Side-chain recognition between a nanobody and a DUF739 family protein

The target is a DUF739 family protein from Eubacteriales.

Target sequence: MSNEICFNYDKLKGKIKEKCDTHSNFAKQMGWSTTTMTAKINNSSDFSQSEIFKAVDILGLNTADISTYFFTPKV

Starting nanobody, numbered sequentially along the chain: EVQLVESGGGLVQAGGSLRLSCAASGFTSTILITDWYRQAPGKQRVVVASIGGGGDTNYSNSVKGRFTISRDNAKNTVYLQMNSLKPEDTAVYYCAARTLDEALRRFSQYWGQGTQVTVSS

In silico complex, binder last:
Amino acid sequence: MSNEICFNYDKLKGKIKEKCDTHSNFAKQMGWSTTTMTAKINNSSDFSQSEIFKAVDILGLNTADISTYFFTPKV
Amino acid sequence: EVQLVESGGGLVQAGGSLRLSCAASGFTSTILITDWYRQAPGKQRVVVASIGGGGDTNYSNSVKGRFTISRDNAKNTVYLQMNSLKPEDTAVYYCAARTLDEALRRFSQYWGQGTQVTVSS
Repeated sequence: MSNEICFNYDKLKGKIKEKCDTHSNFAKQMGWSTTTMTAKINNSSDFSQSEIFKAVDILGLNTADISTYFFTPKV
Repeated sequence: EVQLVESGGGLVQAGGSLRLSCAASGFTSTILITDWYRQAPGKQRVVVASIGGGGDTNYSNSVKGRFTISRDNAKNTVYLQMNSLKPEDTAVYYCAARTLDEALRRFSQYWGQGTQVTVSS
């Protein structure tokens, strides 16, 4: 049983597809390797505060949407 | 002042039910996610249930099917309905919230004081 919450990134992945077409393109804009990208979306590494806001800016999200994209508990 | 206040703990027999409340007050920041944690004596604090801003929920395997987290936005209160209680559910239960101050672009985490739940056999 995990001591930390995992997050459901399905809506984030959809937005990445919409705005960047691929995870690789989004990762380039974030300054991440593909390994880092995979770790983030599979809950192997957390998003930092600065990474969330950089993603918000890249994807054109409103800050009101952060809960939906980054803090949806995984079933 | 920003507060999370838990209530509803107590002593209950195995098989019984309790409803915990976590009342939030004084928040000017957006609440992104609210969690219930529990900590048994000598043990590490662990999450048992979570509810996101959009209403999505998650539960630890040990409480799935027995506990239900819910939220009443009009009362700024998150609930944990605990059914079919077992002695191993005995713990201090804590409410926690993660928030965003949009203007400052700053995340924060707040904790309640905890409420004791004791389940006797």

All structures and effects on binding described here are computational predictions, not measurements.

The first round makes E102G in the binder's CDR3, where Glu102 lies against target Thr63 and hydrogen-bonds to it. Predicted binding is essentially unchanged. Glycine only grazes Thr63, which suggests that the hydrogen bond contributes little. The starting design remains the parent, the best design so far and the basis for the next mutation.

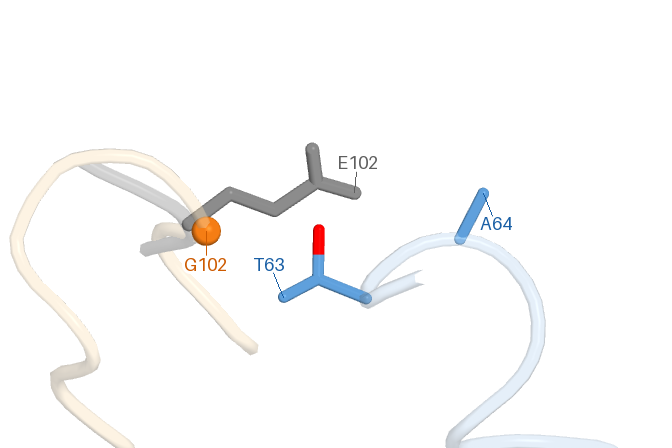
E102G beside target Thr63 and Ala64, with the old side chain in gray, the new residue in orange and target residues in blue. These views use one predicted model apiece and draw its polar contacts as dashes; the description keeps to bonds found in a majority of the models.

R105M replaces a CDR3 arginine that rests on target Phe53, forms a salt bridge with Asp57 and hydrogen-bonds through its backbone to Gln49. The mutation is predicted to be tolerated, with no gain, and the parent stays. Methionine keeps Phe53 and reaches target Thr63 but loses the polar links, so the salt bridge appears dispensable.

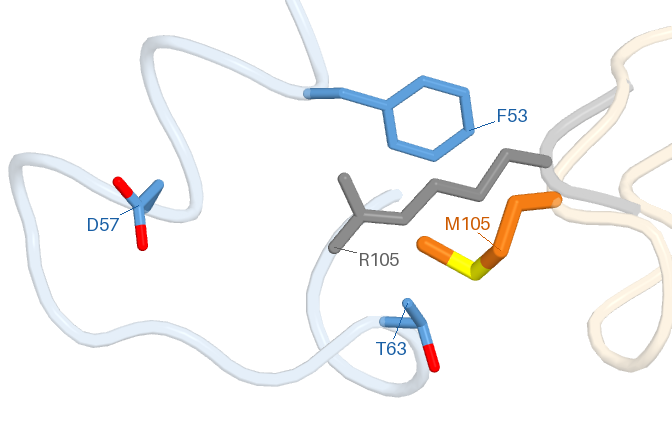
R105M with target Phe53, Asp57 and Thr63.

F107Y adds a hydroxyl to CDR3 Phe107, which touches target Gln49, Ile52, Phe53, Ile66 and Phe71 while its backbone bonds to Gln49. Computed binding holds about level, and the mutation is not kept. Tyrosine retains only Gln49, including the bond, and Phe71. The other ring contacts may therefore be worth little.

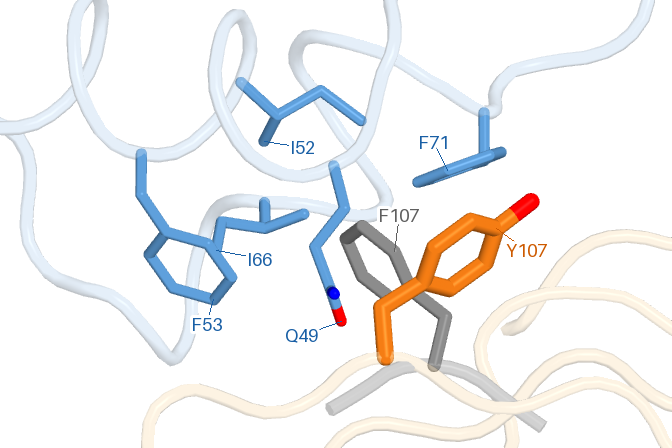
F107Y among target Gln49, Ile52, Phe53, Ile66 and Phe71.

In CDR1, D35G removes an aspartate that just brushes target Ile5. The change is computed to be neutral, leaving the parent in place. Glycine has no lasting contact, and the nanobody shifts: binder Ile33 and Arg98 settle on target Phe71, while binder Val47 and Asp56 leave target Ile5 and Thr72. Such gains and losses may cancel.

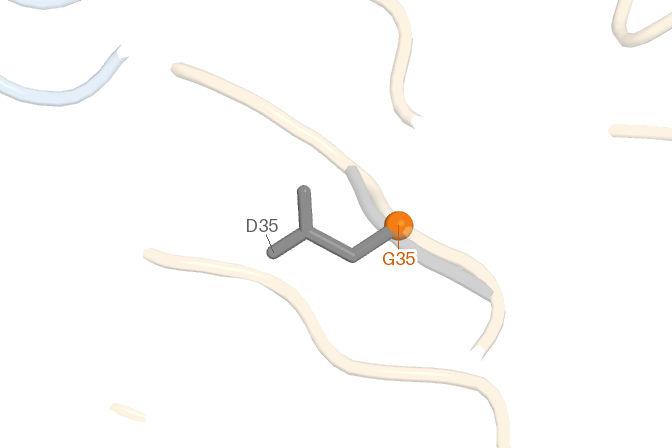
D35G, with the old binder laid onto the new pose and no target residue near enough to draw.

R98H alters CDR3 Arg98, which lies at the edge of contact with target Ile5, Phe7 and Phe71. This variant is expected to be a weaker binder and is set aside. It cannot be placed reliably on the target, and the arginine's faint contacts do not explain the loss.

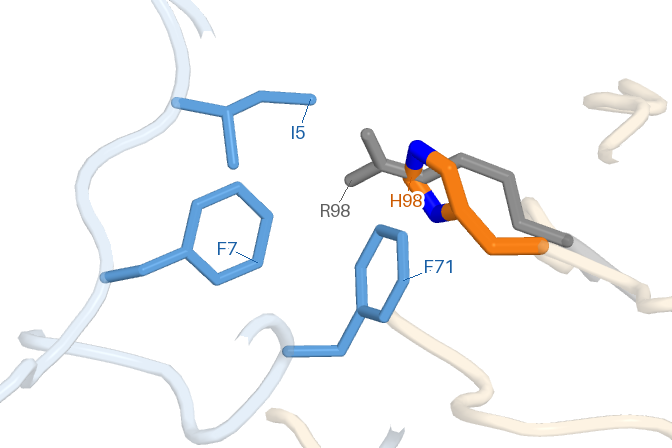
R98H near target Ile5, Phe7 and Phe71.

Also in CDR3, L100Y exchanges a leucine that sits against target Phe53 and Ile66. Predicted binding is reduced, so leucine stays. No dependable bound arrangement emerges, perhaps because the longer, rigid tyrosine fits poorly against these nonpolar helix residues.

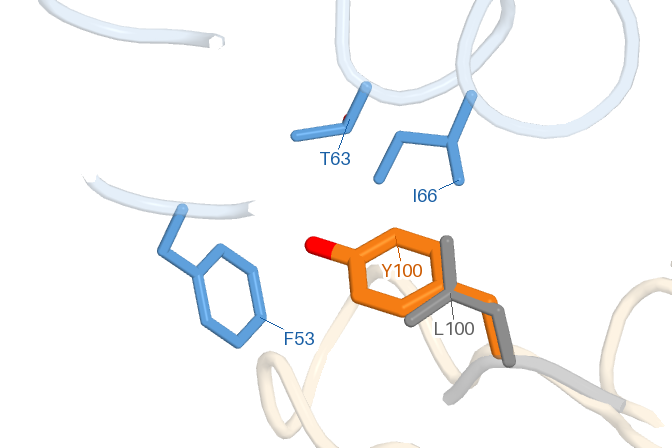
L100Y with target Phe53, Thr63 and Ile66.

The next round, G52N, gives a side chain to CDR2 Gly52, which scarcely reaches target Phe71 and Pro73. The mutation is predicted to be advantageous and enters the parent. Asn52 nestles against both residues and hydrogen-bonds to target Thr72 and the backbone of Phe71. Binder Leu32 and Ile33 also gain contact with target Ile66 and Phe71, respectively, though binder Leu100 leaves Ile66. An amide can both donate and accept hydrogen bonds, which probably suits the exposed backbone of this target loop.

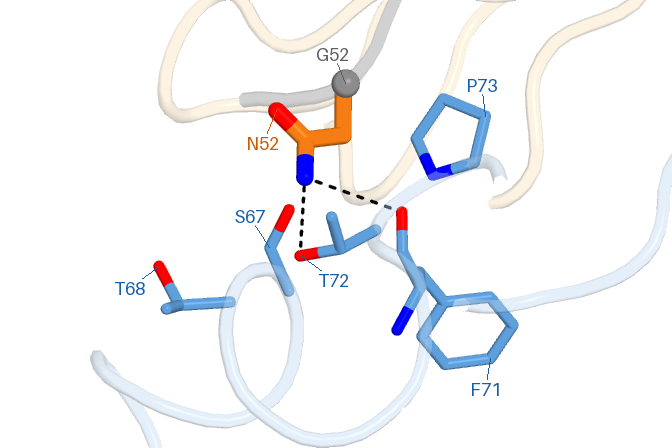
G52N with target Ser67, Thr68, Phe71, Thr72 and Pro73.

F107K puts lysine in place of binder Phe107, which now contacts target Gln49, Ile52, Phe53 and Phe71. Computed binding goes down sharply, and the parent stands. The variant has no well-defined placement. A likely cause is the cost of burying a charge among largely nonpolar residues.

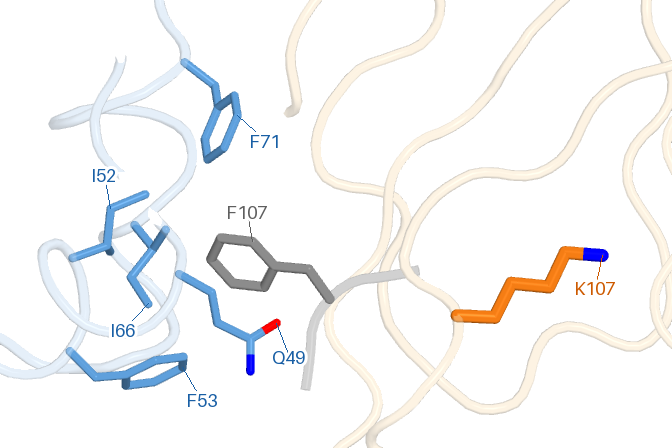
F107K laid onto the parent's pose, with target Gln49, Ile52, Phe53, Ile66 and Phe71.

F107V trades the same ring, with the same contacts, for a small branched side chain. This is computed to be favorable, and the variant becomes the parent. Val107 touches only target Gln49 and preserves the backbone bond to it. Elsewhere, binder Leu100 regains target Ile66 and binder Tyr37 bonds to target Glu4, while binder Val47 leaves target Ile5 and binder Arg105 loses its bond to Gln49. A compact, uncharged residue may let its neighbors settle better than a ring does.

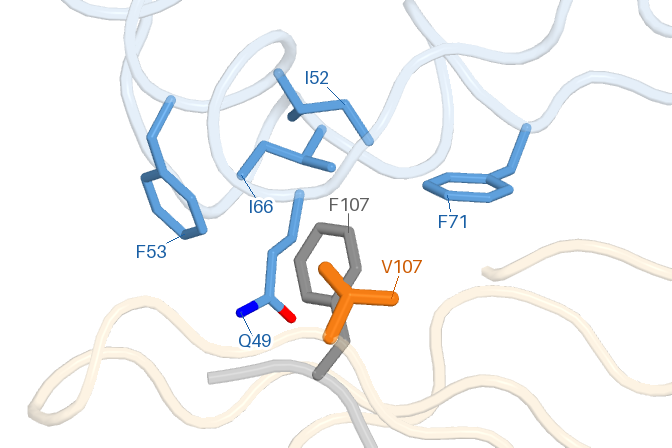
F107V among target Gln49, Ile52, Phe53, Ile66 and Phe71.

N58S shortens CDR2 Asn58, which lies along the target's C-terminal Pro73, Lys74 and Val75 and bonds to the backbone of Lys74. Predicted binding is improved, and the mutation is carried forward. Serine touches the same residues but bonds to the backbone of Val75. Framework Val47 of the binder also meets Val75, as framework links to target Asn3 and Glu4 fall away. The shorter side chain plausibly lets the target's tail lie closer.

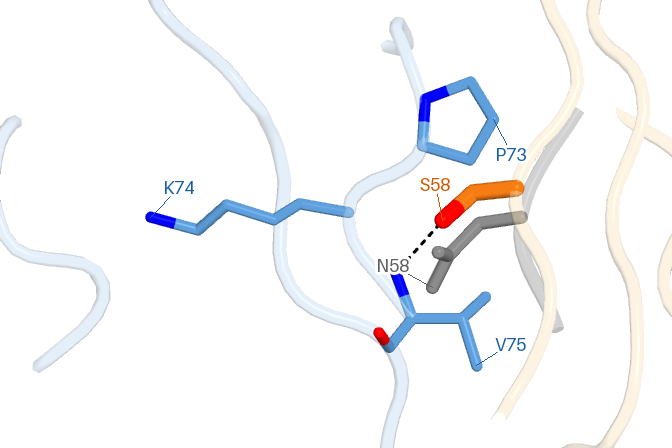
N58S along target Pro73, Lys74 and Val75.

S50Y enlarges CDR2 Ser50, whose partner is target Pro73. The mutation is predicted to be severely damaging and is dropped. Tyrosine keeps Pro73, reaches target Ile5 and bonds to the backbone of Cys6. However, binder Ile33, Val47 and Asp56 lose target Pro73, Val75 and Thr72, respectively. The ring seems to pry away the C-terminal stretch, a loss that new contacts near the N-terminus do not repay.

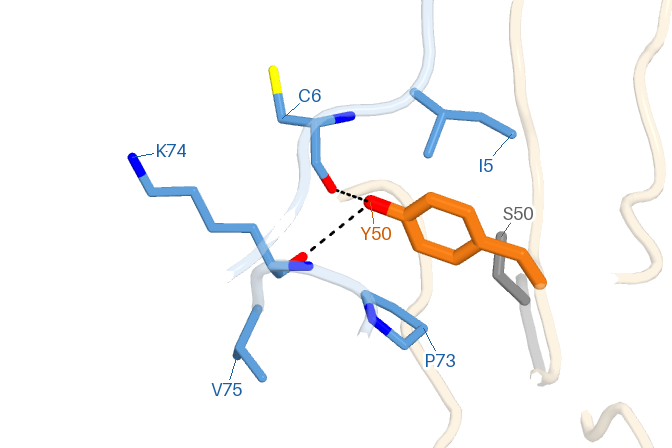
S50Y with target Ile5, Cys6, Pro73, Lys74 and Val75.

N52W replaces binder Asn52, which in this parent lies on target Phe71 and Pro73 and bonds to Thr72 and the backbones of Ser67 and Phe71. A much weaker binder is expected, so the parent is retained. No reliable complex is predicted. The indole is probably too large and cannot reproduce the amide's hydrogen bonds.

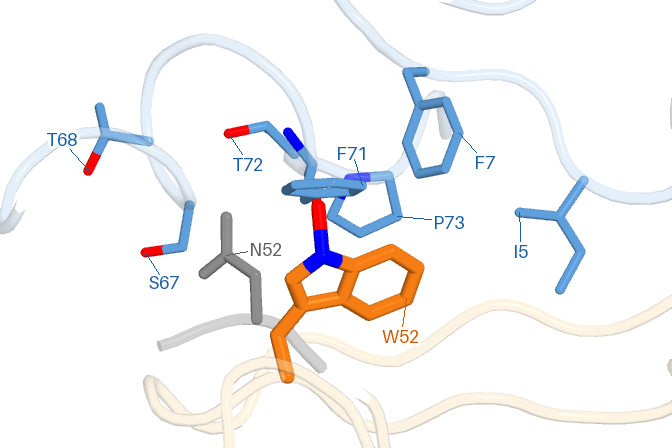
N52W with target Ile5, Phe7, Ser67, Thr68, Phe71, Thr72 and Pro73.

R98D reverses the charge of binder Arg98, now resting on target Phe7 and Phe71. Predicted binding is greatly reduced, and arginine stays. The variant's position on the target is uncertain. Since histidine is also unfavorable, the site may need a long, cationic side chain that can lie across aromatic rings.

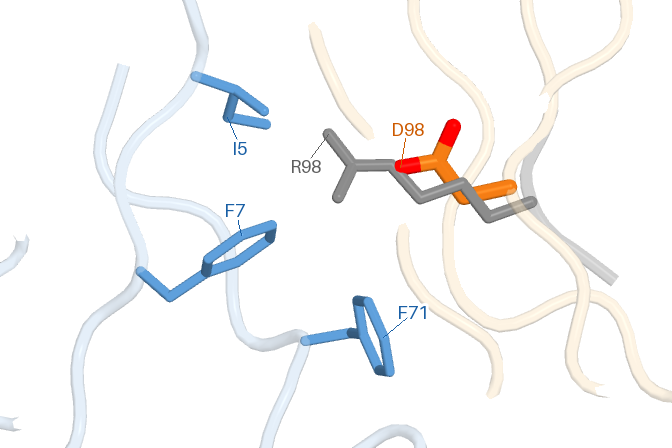
R98D laid onto the parent's pose, with target Ile5, Phe7 and Phe71.

N52T substitutes threonine for the binder amide that links target Ser67, Phe71 and Thr72. It is computed to be strongly unfavorable and is not adopted. The prediction settles on no convincing complex. Although polar, threonine likely lacks the reach for those bonds, and its branch may crowd the loop.

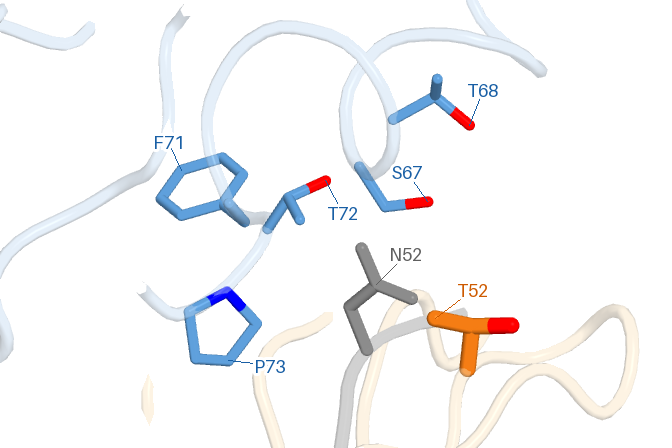
N52T with target Ser67, Thr68, Phe71, Thr72 and Pro73.

S50M brings a flexible, nonpolar side chain to the spot where binder Ser50 meets target Pro73. Computed binding goes down steeply, and serine is kept. Methionine adds target Ile5 and Phe7, but binder Ile33, Val47 and Ser58 lose their packing against target Pro73, Val75 and Lys74, respectively. As with tyrosine, bulk here appears to loosen the hold on the tail.

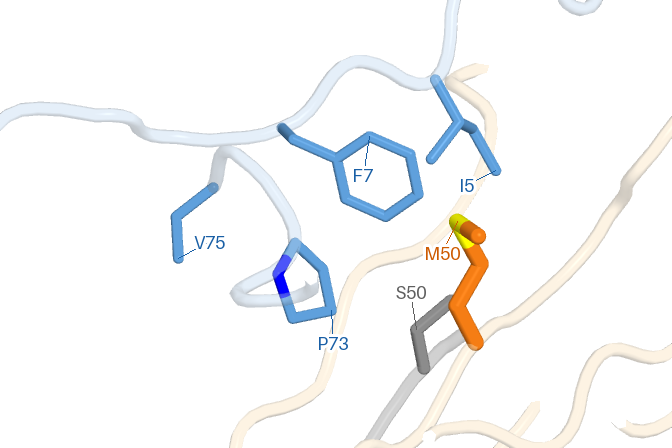
S50M with target Ile5, Phe7, Pro73 and Val75.

N52H offers an imidazole in place of binder Asn52 and its bonds to target Thr72 and the nearby backbone. The variant is expected to bind more weakly, leaving the parent as it is. Histidine bonds to target Ser67 and Thr72 but gives up the backbone bonds and the contacts with Phe71 and Pro73. The geometry of the hydrogen bonds seems to matter more than the ability to form them.

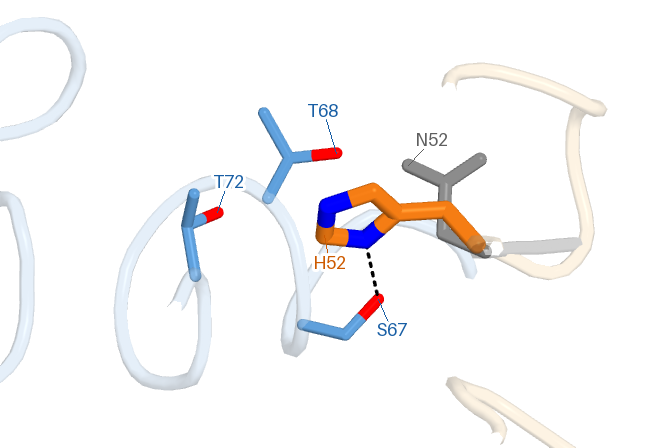
N52H, with the old binder laid onto the new pose, beside target Ser67, Thr68 and Thr72.

N52S swaps the same asparagine, with its links to target Ser67, Phe71, Thr72 and Pro73, for serine. The mutation is predicted to be damaging and is not kept. Serine only skims Ser67, Phe71 and Pro73, and binder Ser58 loses its bond to target Val75. Like glycine, it is probably too short to bridge the gap.

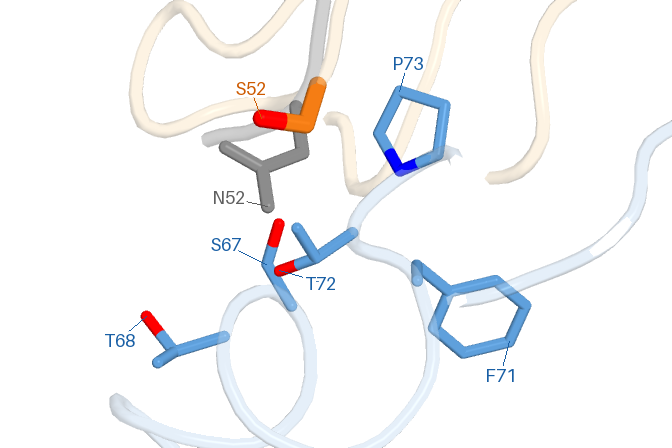
N52S with target Ser67, Thr68, Phe71, Thr72 and Pro73.

The best design overall carries G52N/N58S/F107V. Its interface is modelled with confidence, and it is expected to be a much stronger binder than the starting nanobody.

Final sequence: EVQLVESGGGLVQAGGSLRLSCAASGFTSTILITDWYRQAPGKQRVVVASINGGGDTSYSNSVKGRFTISRDNAKNTVYLQMNSLKPEDTAVYYCAARTLDEALRRVSQYWGQGTQVTVSS

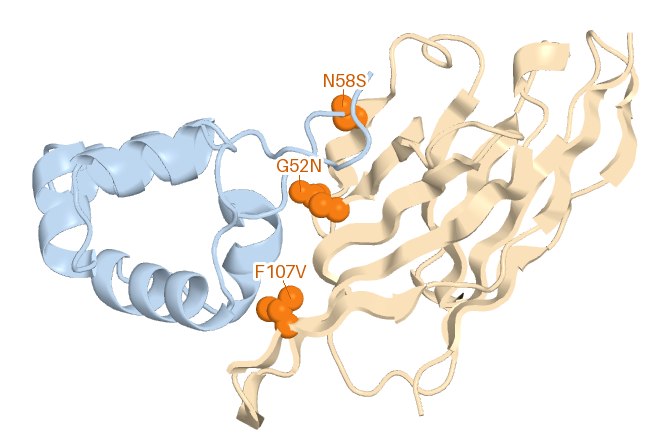
The final complex, with the target in pale blue, the binder in pale orange and the side chains of G52N/N58S/F107V as orange spheres.

The predictions favor a binder whose CDR2 lies close along the target's C-terminal stretch, from Phe71 to Val75. That means asparagine at binder position 52 to pair with the target backbone, serine at 58 to meet the end of the chain, and a small residue such as serine at 50 to leave room for target Pro73. In CDR3 they favor arginine at 98 against target Phe7 and Phe71, leucine at 100 against Phe53, and a compact, nonpolar valine at 107 beside Gln49. The charges at binder positions 102 and 105 appear individually optional, at least in the starting design.

The predictions argue against bulk at 50, tyrosine at 100, lysine at 107, histidine or aspartate at 98, and every tested alternative to asparagine at 52. Extra contacts near the target's N-terminus are not favored when they come at the expense of its C-terminal tail.